# Designing a minibinder against a bacterial DUF433 protein

The target was a bacterial protein containing a DUF433 domain, possibly represented here by just that domain. Its binding site spanned several helices and the loops near its C-terminus, mixing aromatic and aliphatic side chains with charged ones.

Target sequence: MLALSYPHIEKNENQPARLQRFPRIRVAQIVMDYLAYGWSVEEMCRQHPYLSHAEAHAAMGYYFDHQEEVDQEIREEWEQVQETNNPSVQSPFYSRMKAKGLL

Starting minibinder, 79 residues: MLSYFPNLDGLSLEDQAEVLKIAAKEAREEISKLISILRNEPDLTPSDIKEIFEIIGYLEKVEYLAKIFLVMVKRKMRQ

Here is the predicted structure of the unmutated complex.
């Protein structure tokens, strides 16, 4: 049996699958546009100009071959989500821009 | 500010999905306004610029959270 590999994708044993070119971008993040919004690869690339069609297709291919893995990553992230500090509440900058009508 | 994540309690799955779509959209719109301020406002101090990036980072997290919840709601709707 040949080991499957995915161009543009890096997967290490204890880390989420991610883009080789931009290692901070995980497959789960790319696929989220498809899962949440129903976006095609074409729409993903239109919305994210840094993302190549080859990378988006590779991420989708990886996802469909590893759905349980990636779905579990999404569930774990969902469970770990915490209310984040909202910096605008205490921001003099934000108050000034609201007063100017720019926000 | 849309910054508070919406309360989903008591909403139908369809209403939860709609509220989450709105939250994601509003976060992206506010990010766009902040980027416009970075590009167009002449008197930003270094402190202003730091605050802009902190708020953008917060809004990106809000949008991502809304996407995650939307995925979970849509999966429940498929049952």

Every structure and binding outcome here was predicted, and nothing was measured in a lab.

In the starting model, the binder's second helix did most of the work. One end lay against the target's M32, D33, A36, Y37 and W78, while the other joined the binder's first helix around the target's F93, Y94 and L103. A script chose the substitutions, and each mutant was built on and compared with the best design so far, called the baseline.

1. E51D underperformed the starting design in silico. The binder's E51, on the second helix, had hydrogen-bonded to the target's S91 and rested against F93, and the shorter aspartate did both too. Farther away, the hydrogen bond from binder E63 to target Y37 disappeared. Shortening the side chain may have pulled the helix slightly out of place, though the local contacts offered no explanation.

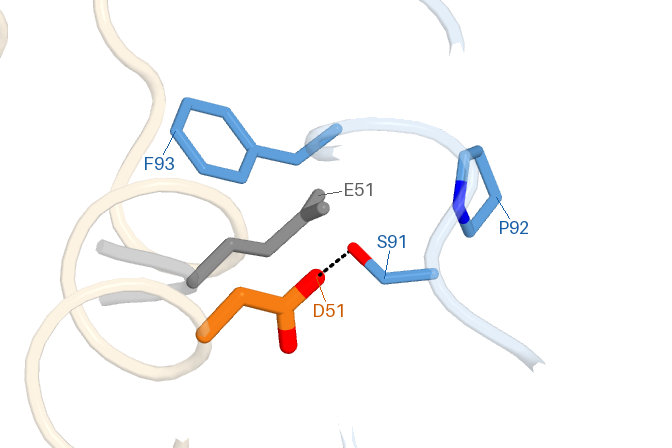
E51D beside the target's S91, P92 and F93, with the old side chain in gray, the new one in orange and target residues in blue. In every panel, a dashed line is a polar contact in that particular model; the text counts only contacts that most of the models share.

2. I55L outperformed the starting design in silico and became the baseline. Isoleucine, midway along the second helix, had touched the target's P87, S88, F93 and Y94, whereas leucine kept only Y94. The binder shifted, and its Y64 traded target E77 for hydrogen bonds to D33. Leucine branches farther from the backbone and suits helices well, so it may have allowed a better overall fit despite touching less.

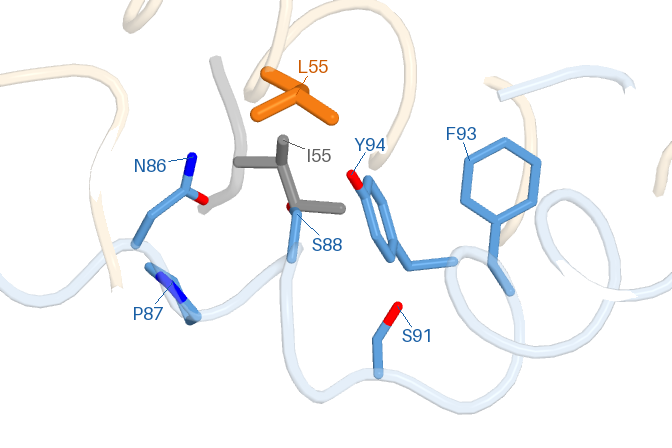
I55L with the target's N86, P87, S88, S91, F93 and Y94.

3. With Y58H + R75M, the mutant outperformed the baseline in silico, and both substitutions were carried forward. On the second helix, Y58 had by then only grazed the target's N86, while histidine lay against V89. The binder's R75 had formed a salt bridge with target D71 and a hydrogen bond with Y63; methionine instead made nonpolar contact with D71 and I74. The binder moved again, bringing A24 and R28 of its first helix onto target Y37. That new attachment may have helped, but neither substitution could be credited separately.

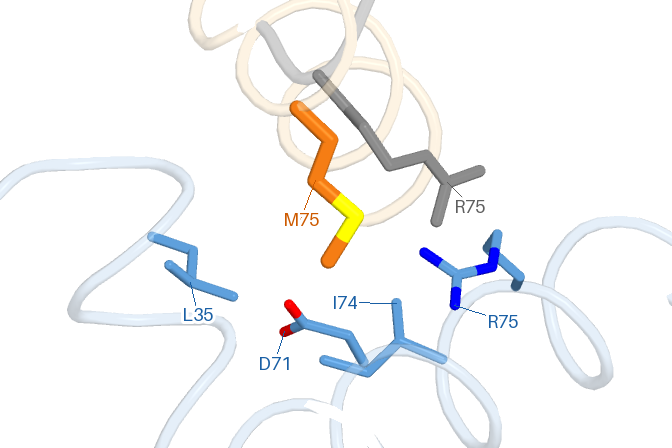
R75M with the target's L35, D71, I74 and R75, the old binder superimposed on the new pose.

4. M1F + E30Q matched the baseline in silico and was not kept. The binder's N-terminal methionine had lain along the target's S88, V89 and Q90, while phenylalanine settled on W78 instead. On the first helix, both E30 and its neutral replacement merely brushed target Y94 and L103. A mobile terminus and a peripheral charge plausibly had little to contribute either way.

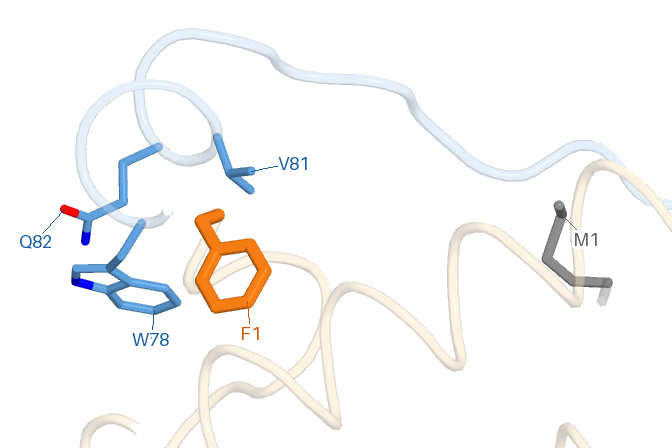
M1F near the target's W78, V81 and Q82, the old binder superimposed on the new pose.

5. K67I + I68K underperformed by a wide margin in silico. In the second helix, K67 had made a salt bridge with the target's D33 and leaned on M32 and Y37, while I68 had nestled among M32, I74, E77 and W78. The mutant could not be placed reliably on the target, so its contacts were unknown. The swap removed the partner of D33 and put a charge where a largely greasy pocket had been filled; either could have been responsible.

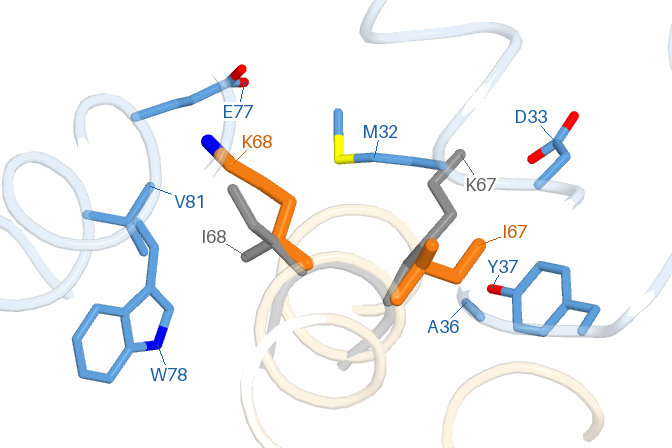
I68K and K67I with the target's M32, D33, A36, Y37, E77, W78 and V81, the mutant superimposed on the baseline's pose.

6. L70K also greatly underperformed the baseline in silico. Leucine, on the second helix, had covered the target's A36 and Y37, but lysine reached only A36. The binder's A24 and R28 lost their hold on Y37 too. A compact hydrophobic side chain probably helped seat that tyrosine between the binder's helices, a job poorly suited to a flexible, charged one.

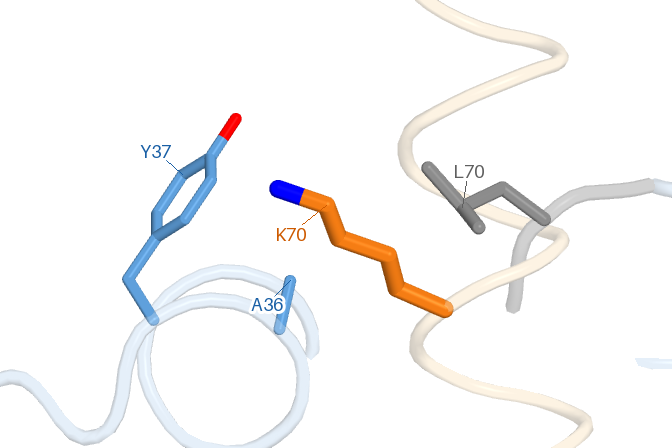
L70K next to the target's A36 and Y37.

7. E51M performed on a par with the baseline in silico, so glutamate stayed. It had hydrogen-bonded to the target's S91 and the backbone of F93, while also packing against F93. Methionine gave up those bonds but lay against both residues. Together with E51D, this suggested that side-chain length mattered more here than negative charge.

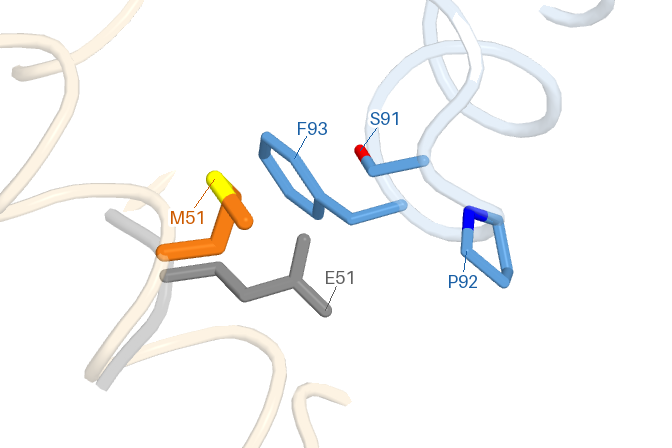
E51M beside the target's S91, P92 and F93.

8. F5R + F69N outperformed the baseline in silico and took its place. F5, in the binder's N-terminal loop, had lacked a consistent partner, whereas arginine hydrogen-bonded to the target's backbone at V81, Q82 and T84. Backbone carbonyls near the end of a helix are natural partners for arginine. On the second helix, F69 had rested on target W78 and Q82, and asparagine instead hydrogen-bonded to W78. Both new interactions looked useful, but their contributions were not separated.

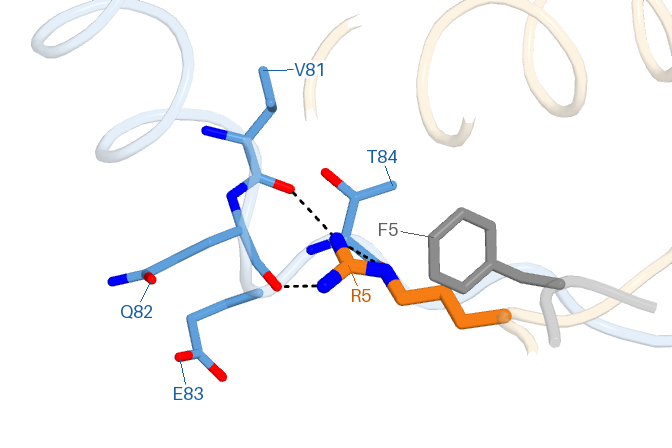
F5R with the target's V81, Q82, E83 and T84.

9. L70Y + M72E underperformed the new baseline in silico. Like lysine before it, tyrosine at binder position 70 touched the target's A36 but not Y37, and binder R28 lost its hydrogen bond to Y37. M72 had lain against target R75 and W78; glutamate kept W78 and formed a salt bridge with R75. Disturbance around Y37 may have outweighed that charge pair, although a cost from losing methionine could not be excluded.

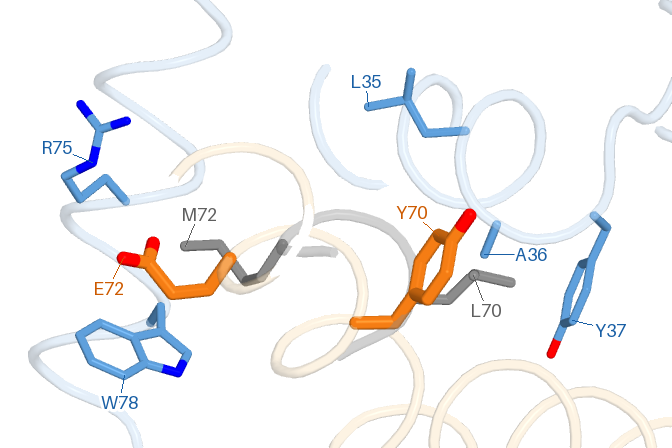
M72E and L70Y with the target's L35, A36, Y37, R75 and W78.

10. In silico, I68Y heavily underperformed the baseline. Tyrosine kept isoleucine's contacts with the target's M32, E77 and W78, lost I74, and added V81 and a hydrogen bond to E77. Meanwhile, binder Y64 let go of E77, and binder R28 left target W39. The ring was probably too bulky for the pocket, disturbing the surrounding fit even as it found new partners.

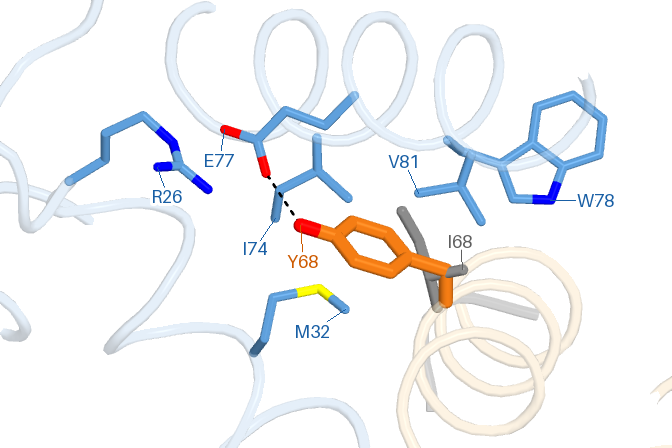
I68Y among the target's R26, M32, I74, E77, W78 and V81.

11. E63F + I68Y likewise underperformed badly in silico. On the second helix, E63 had hydrogen-bonded to the target's Y37, which phenylalanine hardly reached, and binder A24 and R28 came away from Y37 as well. This time Y68 retained target I74 and again bonded to E77. Since I68Y alone had been so costly, the outcome said little about E63F.

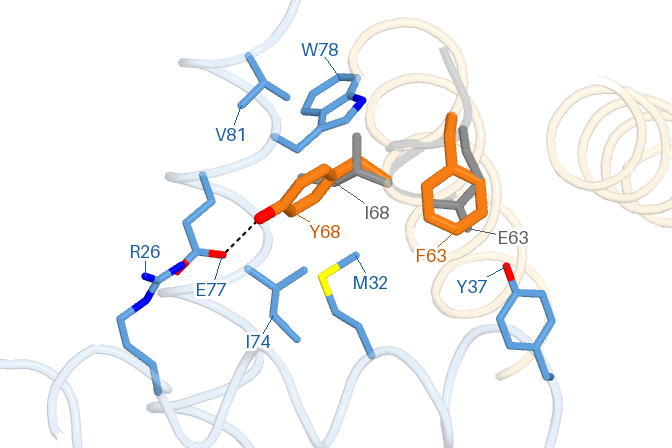
I68Y and E63F with the target's R26, M32, Y37, I74, E77, W78 and V81.

12. E63F alone underperformed the baseline in silico. Again the hydrogen bond to the target's Y37 vanished, along with the contacts that binder A24 and R28 made there. New packing of binder Y64 on target M32, and of binder K74 on L35 and A36, did not compensate. Glutamate can accept a hydrogen bond from a tyrosine hydroxyl and phenylalanine cannot, which likely loosened this cluster.

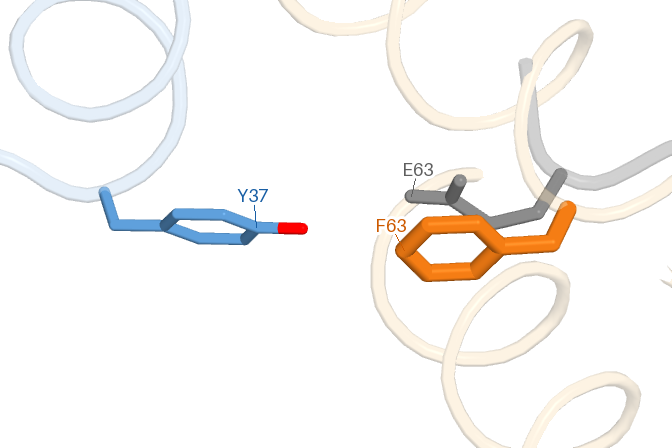
E63F beside the target's Y37.

13. The V62I + I68Y mutant underperformed sharply in silico. V62, on the second helix, had only skimmed the target's N86, and isoleucine found no lasting partner. Y68 once more bonded to target E77 and lost I74, while binder L55 and H58 slipped off target S91 and V89, respectively. A slightly larger residue at the margin apparently did nothing to relieve the problem at 68.

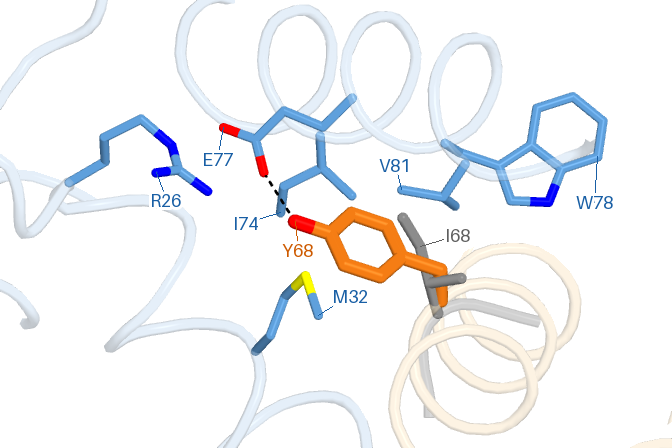
I68Y with the target's R26, M32, I74, E77, W78 and V81.

14. L65W + I68Y underperformed in silico, though less severely than I68Y alone. L65, on the second helix, had touched the target's V81; tryptophan preserved that contact and added a hydrogen bond to Q82. Y68 still occupied the pocket and bonded to target E77, while binder Y64 lost its own bond there. Tryptophan may have offset part of the cost, but it was never tested with isoleucine at 68.

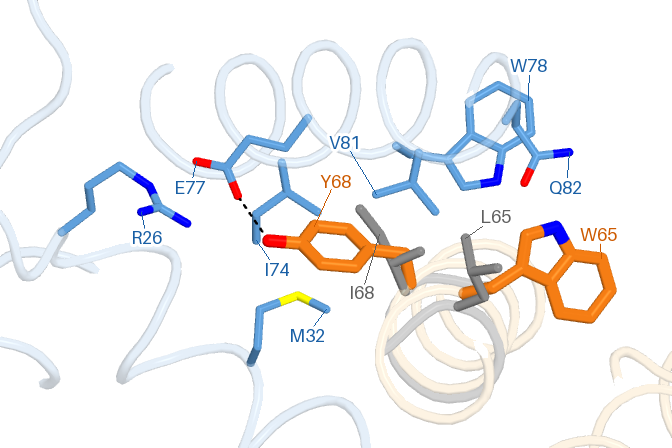
I68Y and L65W with the target's R26, M32, I74, E77, W78, V81 and Q82.

15. S3T + I37Y came out level with the baseline in silico and was not adopted. In the N-terminal loop, S3 had scarcely met the target's N86, while threonine bonded to the backbone of P87 and touched S88. The binder's I37, on the first helix, had fitted among target F93, M97, L102 and L103, of which tyrosine kept only F93. A gain in the loop may have balanced poorer hydrophobic packing, or neither may have mattered much.

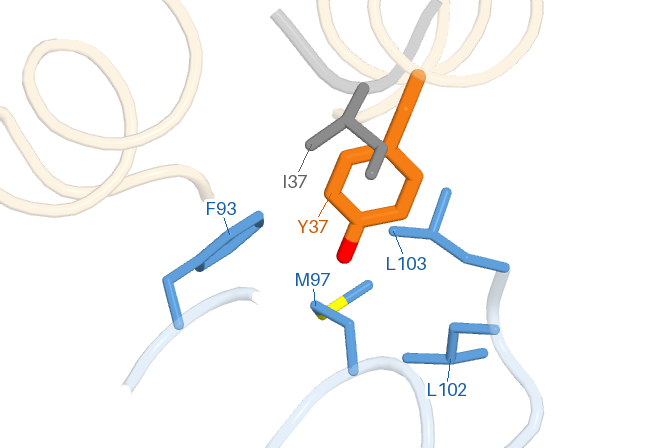
The binder's I37Y with the target's F93, M97, L102 and L103.

16. A24W + Y64H underperformed the baseline in silico. On the first helix, A24 had touched the target's Y37; tryptophan added a hydrogen bond to it and reached W39, but binder R28 lost its grip on Y37. Histidine at binder position 64 kept tyrosine's hydrogen bond to target E77 without its packing on E77 and V81. Crowding out R28, thinning that packing, or both could have explained the decline.

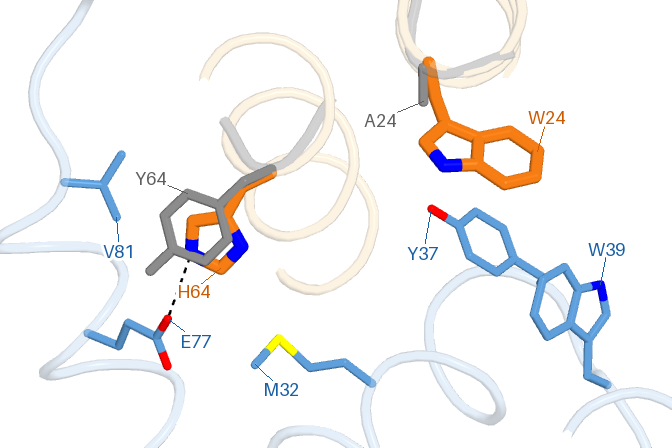
Y64H and A24W with the target's M32, Y37, W39, E77 and V81.

17. S3P + E63F underperformed in silico, as E63F had alone. Proline, like serine, made only glancing contact with the target's N86. F63 again could not replace the hydrogen bond to target Y37, and binder A24 lost its contact there and R28 its hydrogen bond. Binder R5 gained a salt bridge with target E83 but lost its bond to the backbone of Q82. The disruption around Y37 seemed sufficient to explain the result.

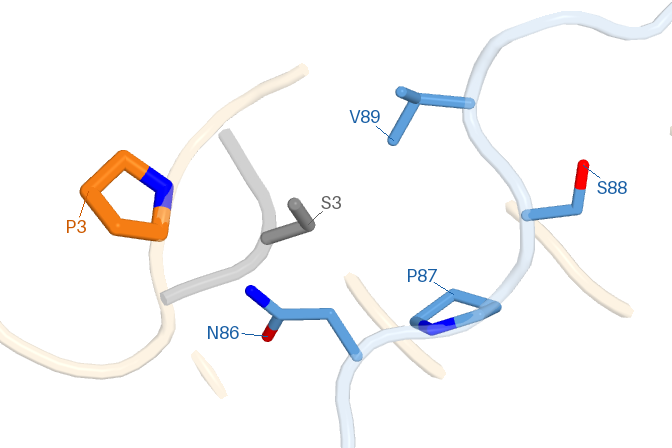
S3P near the target's N86, P87, S88 and V89.

The best design overall was mutant 8, carrying F5R + I55L + Y58H + F69N + R75M. It far outperformed the starting design in silico, and its interface was predicted with confidence.

Final sequence: MLSYRPNLDGLSLEDQAEVLKIAAKEAREEISKLISILRNEPDLTPSDIKEIFELIGHLEKVEYLAKINLVMVKMKMRQ

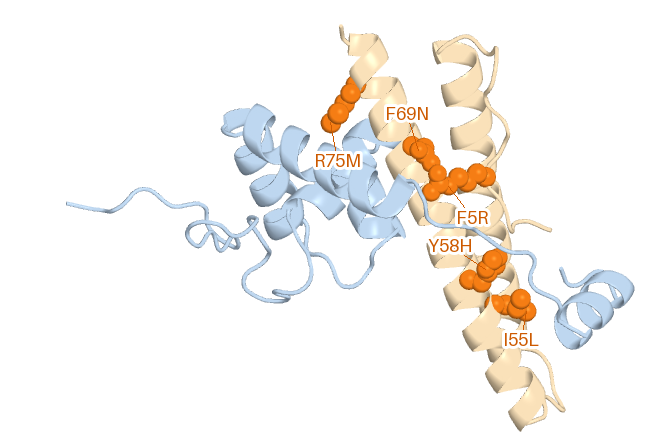
The final complex, with the target in pale blue, the binder in pale orange and side chains that differ from the start as orange spheres.

At the core of this site, the predictions favor a snug aliphatic residue at binder position 68, filling the pocket of target M32, I74, E77 and W78. Beside it, they favor keeping K67 paired with target D33 and Y64 against target E77, although neither was changed alone. Around target Y37, they favor leucine at binder position 70, a hydrogen-bond acceptor at 63, and room for R28 to approach from the first helix.

Toward the target's F93 and Y94, the models favor leucine at binder position 55 and a long side chain, glutamate or methionine, at 51. Binder I37 and I52 supply further packing on F93, and D48 pairs with target R96. The binder's R5 with N69, and H58 with M75, are favored as pairs whose individual shares remain unknown.

The predictions argue against tyrosine at binder position 68, exchanging the lysine and isoleucine at 67 and 68, lysine and probably tyrosine at 70, phenylalanine at 63, and aspartate at 51. A new hydrogen bond or salt bridge is not expected to be enough if it unsettles the pocket or the cluster around target Y37.